# Designing a nanobody against an XRE family regulator

The target is an XRE family transcriptional regulator from Euryarchaeota, possibly a single domain of it.

Target sequence: MGLKSPCEEVALKVLPMIRGELARELVERGLSKKEVAEILGVTVAAISQYTKGKRGVLKDERIRENIKDLAEEIVSGKIKGDDLSRKICEICGMIRKNAEQS

Starting nanobody, numbered sequentially along the chain, as is the target: QVQLQESGGGLVQPGGSLRLSCAASGLTFSSYFVSWYRQAPGKERELVATTLPNGDVTQYADSVKGRFTISRDNAKNTVSLQMNSLKPEDTAVYYCNLGRYRRGYYYPYWGQGTQVTVSS

All structures and binding outcomes here come from computation, and none has been measured.

## Y101I in CDR3

The Y101I variant is predicted to lose much of its affinity relative to the starting design, our template (the best design so far). The binder's Y101 rests against target I39, I74 and I79 and hydrogen bonds to the backbone of the latter two. Isoleucine is hydrophobic too, but it is shorter and has no hydroxyl. The variant cannot be placed on the target with confidence, so we can only infer that reach or hydrogen bonding matters in this setting.

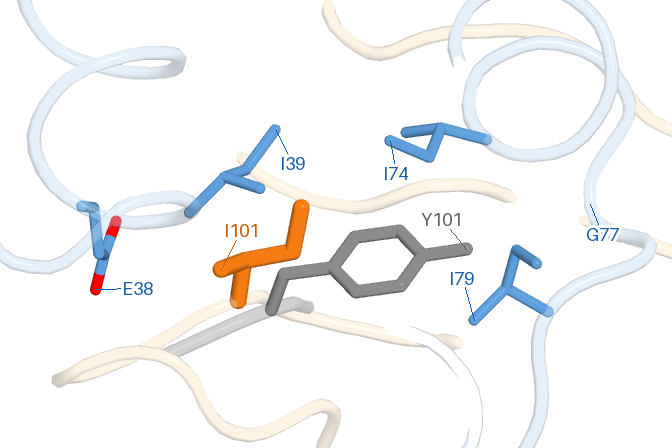
Y101I laid onto the template's pose, with the old side chain in gray, the new one in orange and target I39, I74 and I79 in blue. Throughout, dashed lines are the polar contacts of just the one model drawn; only those that persist from model to model count as bonds in the text.

## L52G in CDR2

Honestly, the L52G mutant looks like a large step backward in the prediction. The binder's L52 lies against target G30, L31 and V75, bridging a loop and a helix. Glycine leaves no side chain to cover this nonpolar patch and makes the backbone more flexible. Either change could explain why no reliable complex emerges.

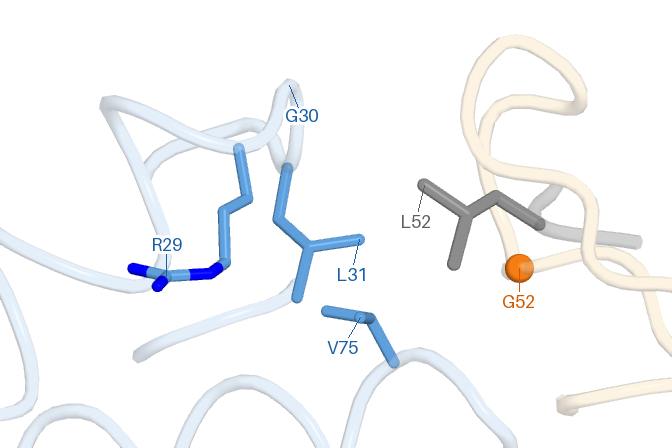
L52G shown with target G30, L31 and V75.

## N54V in CDR2

For N54V, the model expects binding to fall sharply. The binder's N54 hydrogen bonds to the backbone of target G30. An amide suits an exposed loop backbone, whereas valine's side chain cannot hydrogen bond, and its branching fits poorly in many tight turns. The variant's placement is uncertain, so these explanations remain inferences.

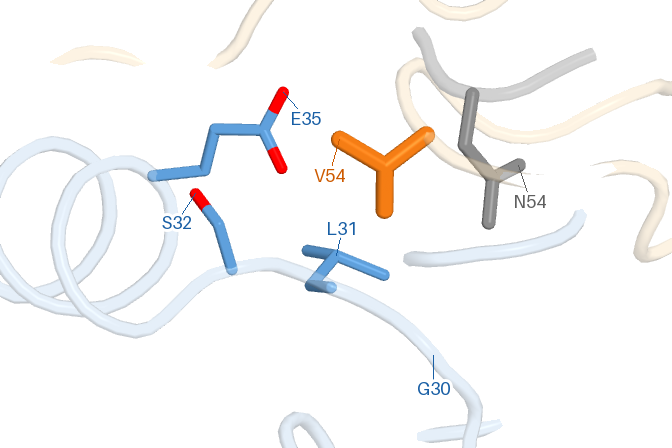
N54V shown with target G30, L31, S32 and E35.

## T58I in CDR2 and Y105R in CDR3

Together, T58I and Y105R greatly reduce predicted target engagement. The binder's T58 touches target V75 and hydrogen bonds to its backbone, while its Y105 lies over target G81 and D82. Isoleucine removes the threonine hydroxyl, and arginine trades a flat ring for a flexible, charged chain. No dependable pose results, and we cannot assign the loss to either replacement alone.

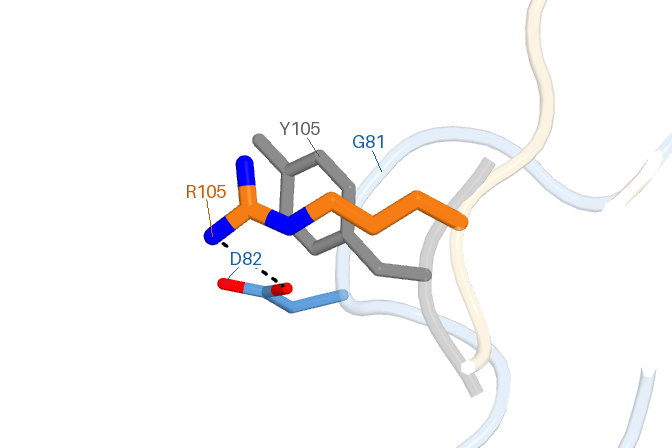
The Y105R replacement shown with target G81 and D82.

## G104Y in CDR3

The G104Y variant is predicted to gain affinity for the target. The binder's G104 offers only a backbone hydrogen bond to the backbone of target I39. Tyrosine keeps that bond, settles against target L40, L84, S85 and I88, and adds hydrogen bonds to target R19 and the L40 backbone.

The likely lesson is that glycine leaves a largely hydrophobic surface unused, and that a ring with a polar tip suits both the surface and its polar rim. The neighboring binder residue R103 loses its backbone bond to target I39, apparently a tolerable cost. G104Y joins the template.

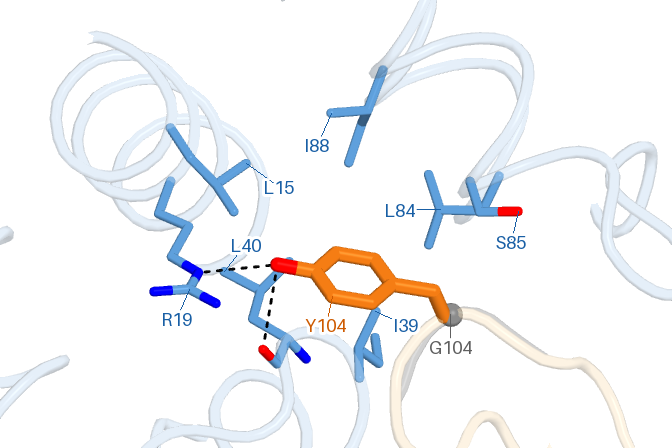
G104Y shown with target R19, I39, L40, L84, S85 and I88.

## P53R in CDR2

Honestly, the modelled P53R mutant looks like a step backward. The binder's P53 sits against target E35. Arginine keeps that contact and forms salt bridges with target E35 and E38, and binder Y101 picks up a bond to the target's I74 backbone. However, binder N54 loses its hydrogen bond to target G30.

Proline may hold CDR2 in the shape that this bond requires. Exposed salt bridges compete with water and often contribute less than one might expect. The template keeps P53.

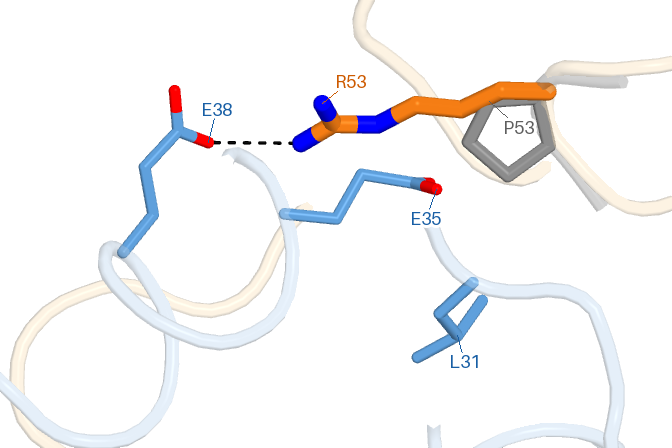
P53R shown with target L31, E35 and E38.

## R102G in CDR3

For R102G, the model expects binding to drop steeply. In the current template, binder R102 only grazes target E38 and I39, yet the glycine variant has no trustworthy pose. Such light contacts do not explain so large a loss. One possibility is that glycine loosens CDR3 and unsettles the neighboring residues that grip the target.

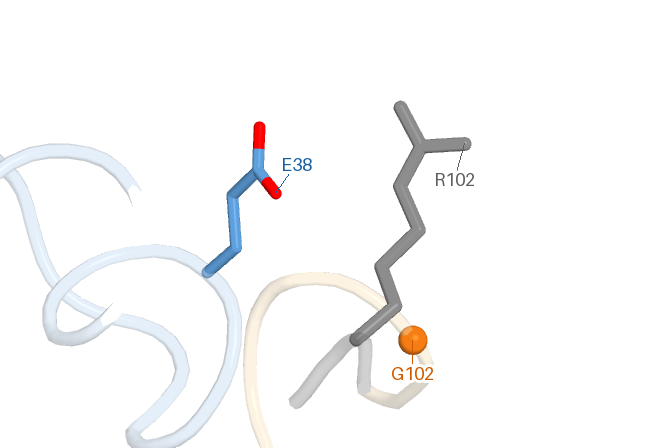
R102G shown with target E38.

## Q59W in CDR2

With Q59W, predicted target engagement improves over the template. The binder's Q59 touches only target S76, whereas tryptophan spans S76 and K78. Binder R102 also comes to rest against target E38. Lysine has a long hydrocarbon stem beneath its charge, and a broad aromatic ring is a plausible partner for it. Q59W is carried forward alongside G104Y.

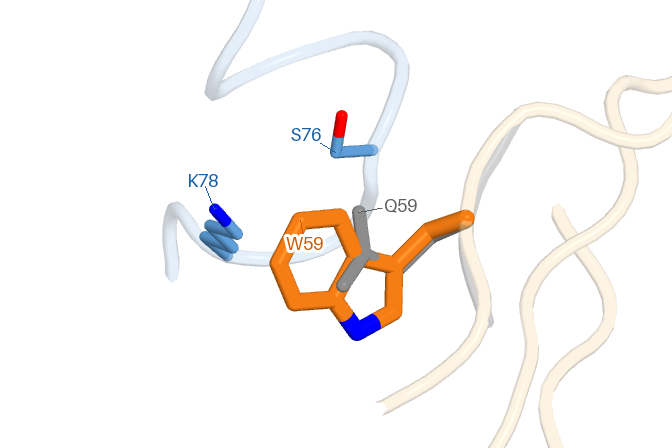
Q59W shown with target S76 and K78.

## R100L and R103L in CDR3

The variant carrying R100L and R103L is predicted to lose a great deal of affinity. The binder's R100 forms a salt bridge with target E38, and its R103 makes backbone-to-backbone hydrogen bonds with target E38 and I39. Leucine cannot form the salt bridge, though it could in principle keep the backbone bonds.

Removing two positive charges beside an acidic stretch of helix is a plausible cause. With no convincing pose and neither replacement tested singly, we cannot tell which arginine matters more.

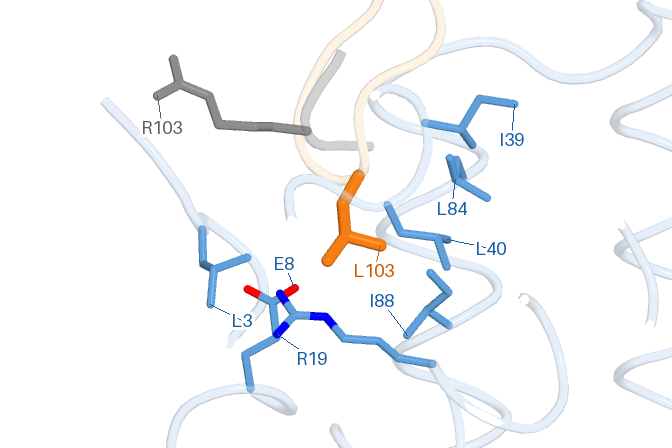
The R103L replacement shown with target R19, I39, L40, L84 and I88.

## R102L in CDR3

Honestly, the R102L mutant looks like a wash in the prediction. Leucine leans on target E38 as arginine does, although binder Y104 loses its hydrogen bond to target R19. Read alongside R102G, this suggests that position 102 needs a side chain, perhaps to steady the loop, but does not need a charge. The template retains R102.

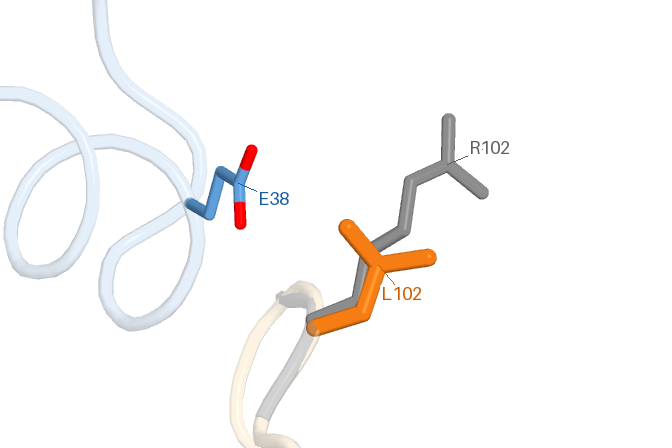
R102L shown with target E38.

## Y101I with W59 and Y104 in place

For Y101I on the updated template, the model expects binding to fall a long way. This time there is a pose to inspect. The binder's I101 still touches target I39 and I79, but lacks the tyrosine's contact with target I74 and its hydrogen bond to the I79 backbone.

Elsewhere, binder R102 gains a salt bridge with target E38, and binder Y106 gains packing against target I79 and G81. In this sequence, those additions apparently fail to compensate, and the template keeps Y101.

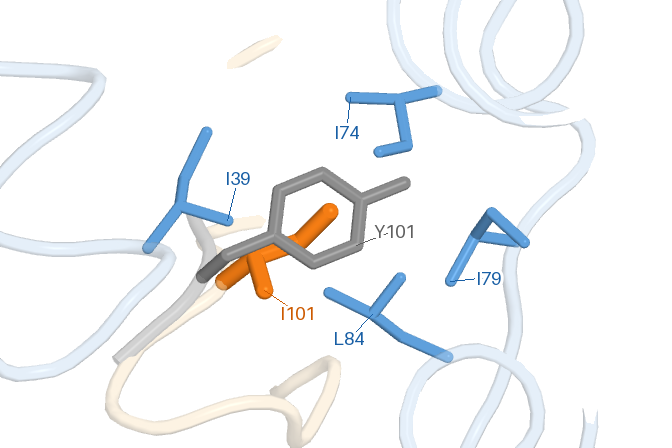
Y101I shown with target I39, I74, I79 and L84.

## W59Y in CDR2

The predicted effect of W59Y on target engagement is about neutral. Tyrosine covers target S76 and K78 just as tryptophan does, while binder R102 slips out of contact with target E38. We can infer that an aromatic face matters more at position 59 than the particular ring. W59 stays in the template.

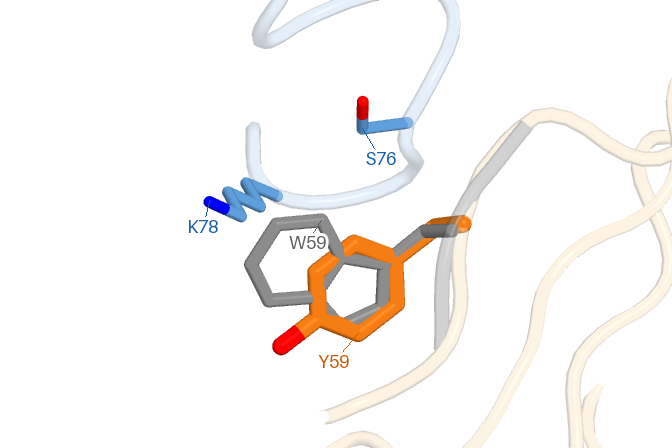
W59Y shown with target S76 and K78.

## Y106L in CDR3

The Y106L variant is predicted to bind far more weakly than the template. Like the binder's Y106, leucine lies against target K80 and keeps a backbone-to-backbone hydrogen bond with target G81. The visible losses are elsewhere: binder Y101 no longer bonds to the target's I79 backbone, and binder R102 leaves target E38.

The local contacts do not account for the drop. The tyrosine ring may help position the rest of CDR3 in a way that leucine cannot.

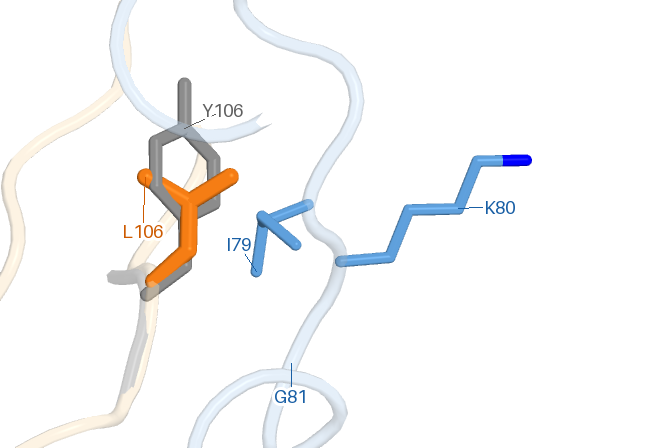
Y106L shown with target I79, K80 and G81.

## Y106A in CDR3

Honestly, the Y106A mutant looks like a major setback for predicted binding. Alanine could still make the backbone bond to target G81, but it offers only a methyl group to target K80, and the complex cannot be modelled with confidence. Together with Y106L, this suggests that the position needs tyrosine's ring, its hydroxyl or both.

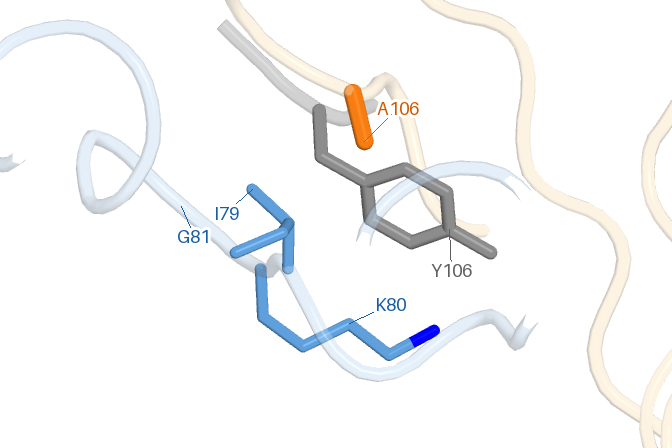
Y106A laid onto the template's pose, with target I79, K80 and G81.

## L52D in CDR2

For L52D, the model expects binding to decline severely. Aspartate would put a charge where the binder's leucine covers target G30, L31 and V75, and stripping water from a carboxylate is costly without a partner for it. The variant yields no credible pose. Both the glycine and aspartate results fit a need for hydrophobic bulk at position 52.

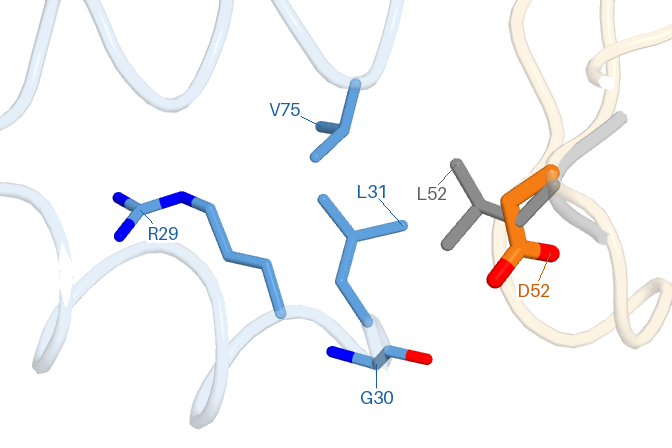
L52D laid onto the template's pose, with target R29, G30, L31 and V75.

## Y101I and R102L in CDR3

Combining Y101I and R102L improves predicted target engagement over the template. The binder's I101 touches target I39 and I79, giving up the tyrosine's I74 contact and its bond to the I79 backbone. Binder L102 rests on target E38 as arginine does, and binder Y106 gains packing against target I79 and G81.

On this same template, Y101I alone is strongly unfavorable and R102L alone is neutral, so the benefit belongs to the pair. The contacts do not explain it, since the Y106 gains also appear with Y101I alone. Perhaps the two neighbors together favor a loop shape that fits better. Both replacements are kept, a reminder that individual effects need not add up.

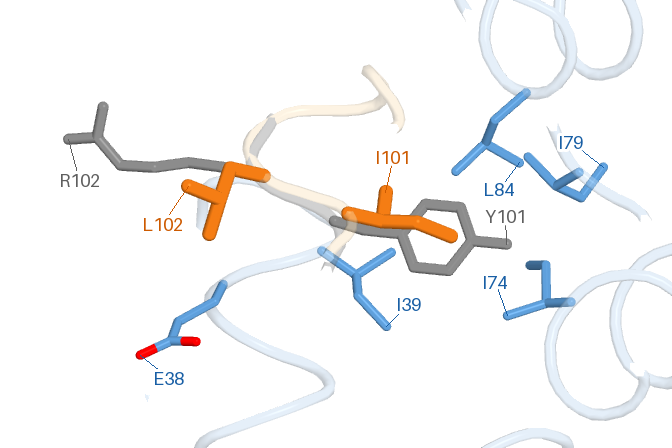
Y101I and R102L shown with target E38, I39, I74, I79 and L84.

## The resulting design

The best design carries Q59W, Y101I, R102L and G104Y. It is predicted to bind far better than the starting nanobody, and its interface is modelled with confidence.

Final sequence: QVQLQESGGGLVQPGGSLRLSCAASGLTFSSYFVSWYRQAPGKERELVATTLPNGDVTWYADSVKGRFTISRDNAKNTVSLQMNSLKPEDTAVYYCNLGRILRYYYYPYWGQGTQVTVSS

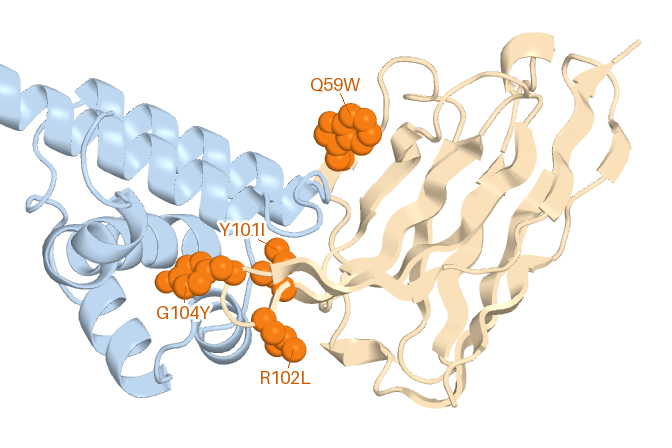
The whole final complex, with the target in pale blue, the binder in pale orange and the side chains that differ from the start as orange spheres.

## What this target wants from a binder

In CDR2, the predictions favor a hydrophobic L52 over target L31 and V75, a patch that the binder's CDR1 residue F33 also covers. They favor proline at 53, a hydrogen-bonding asparagine at 54 for the target's G30 backbone, and tryptophan or tyrosine at 59 against target S76 and K78. Binder T50 and T58 add bonds to the target's S76 and V75 backbone, though neither is tested alone.

In CDR3, they favor tyrosine at 104 to cover target L40, L84 and I88 and reach R19. They also favor tyrosine at 106 along target I79, K80 and G81, where it and the binder's framework residue Y37 hydrogen bond to K80 in the final model. Positions 101 and 102 do best as an isoleucine and leucine pair against target I39, I79 and E38, but with arginine at 102, position 101 prefers tyrosine. Binder R100 supplies a salt bridge to target E38, and binder R103 pairs with the target's backbone.

The predictions disfavor glycine or aspartate at binder position 52, arginine at 53, valine at 54, glycine at 102, and leucine or alanine at 106. They also weigh against combining T58I with Y105R, or R100L with R103L. Overall, they favor filling unused surface with aromatic side chains while preserving the backbone hydrogen bonds and loop shapes that appear to hold the nanobody in place.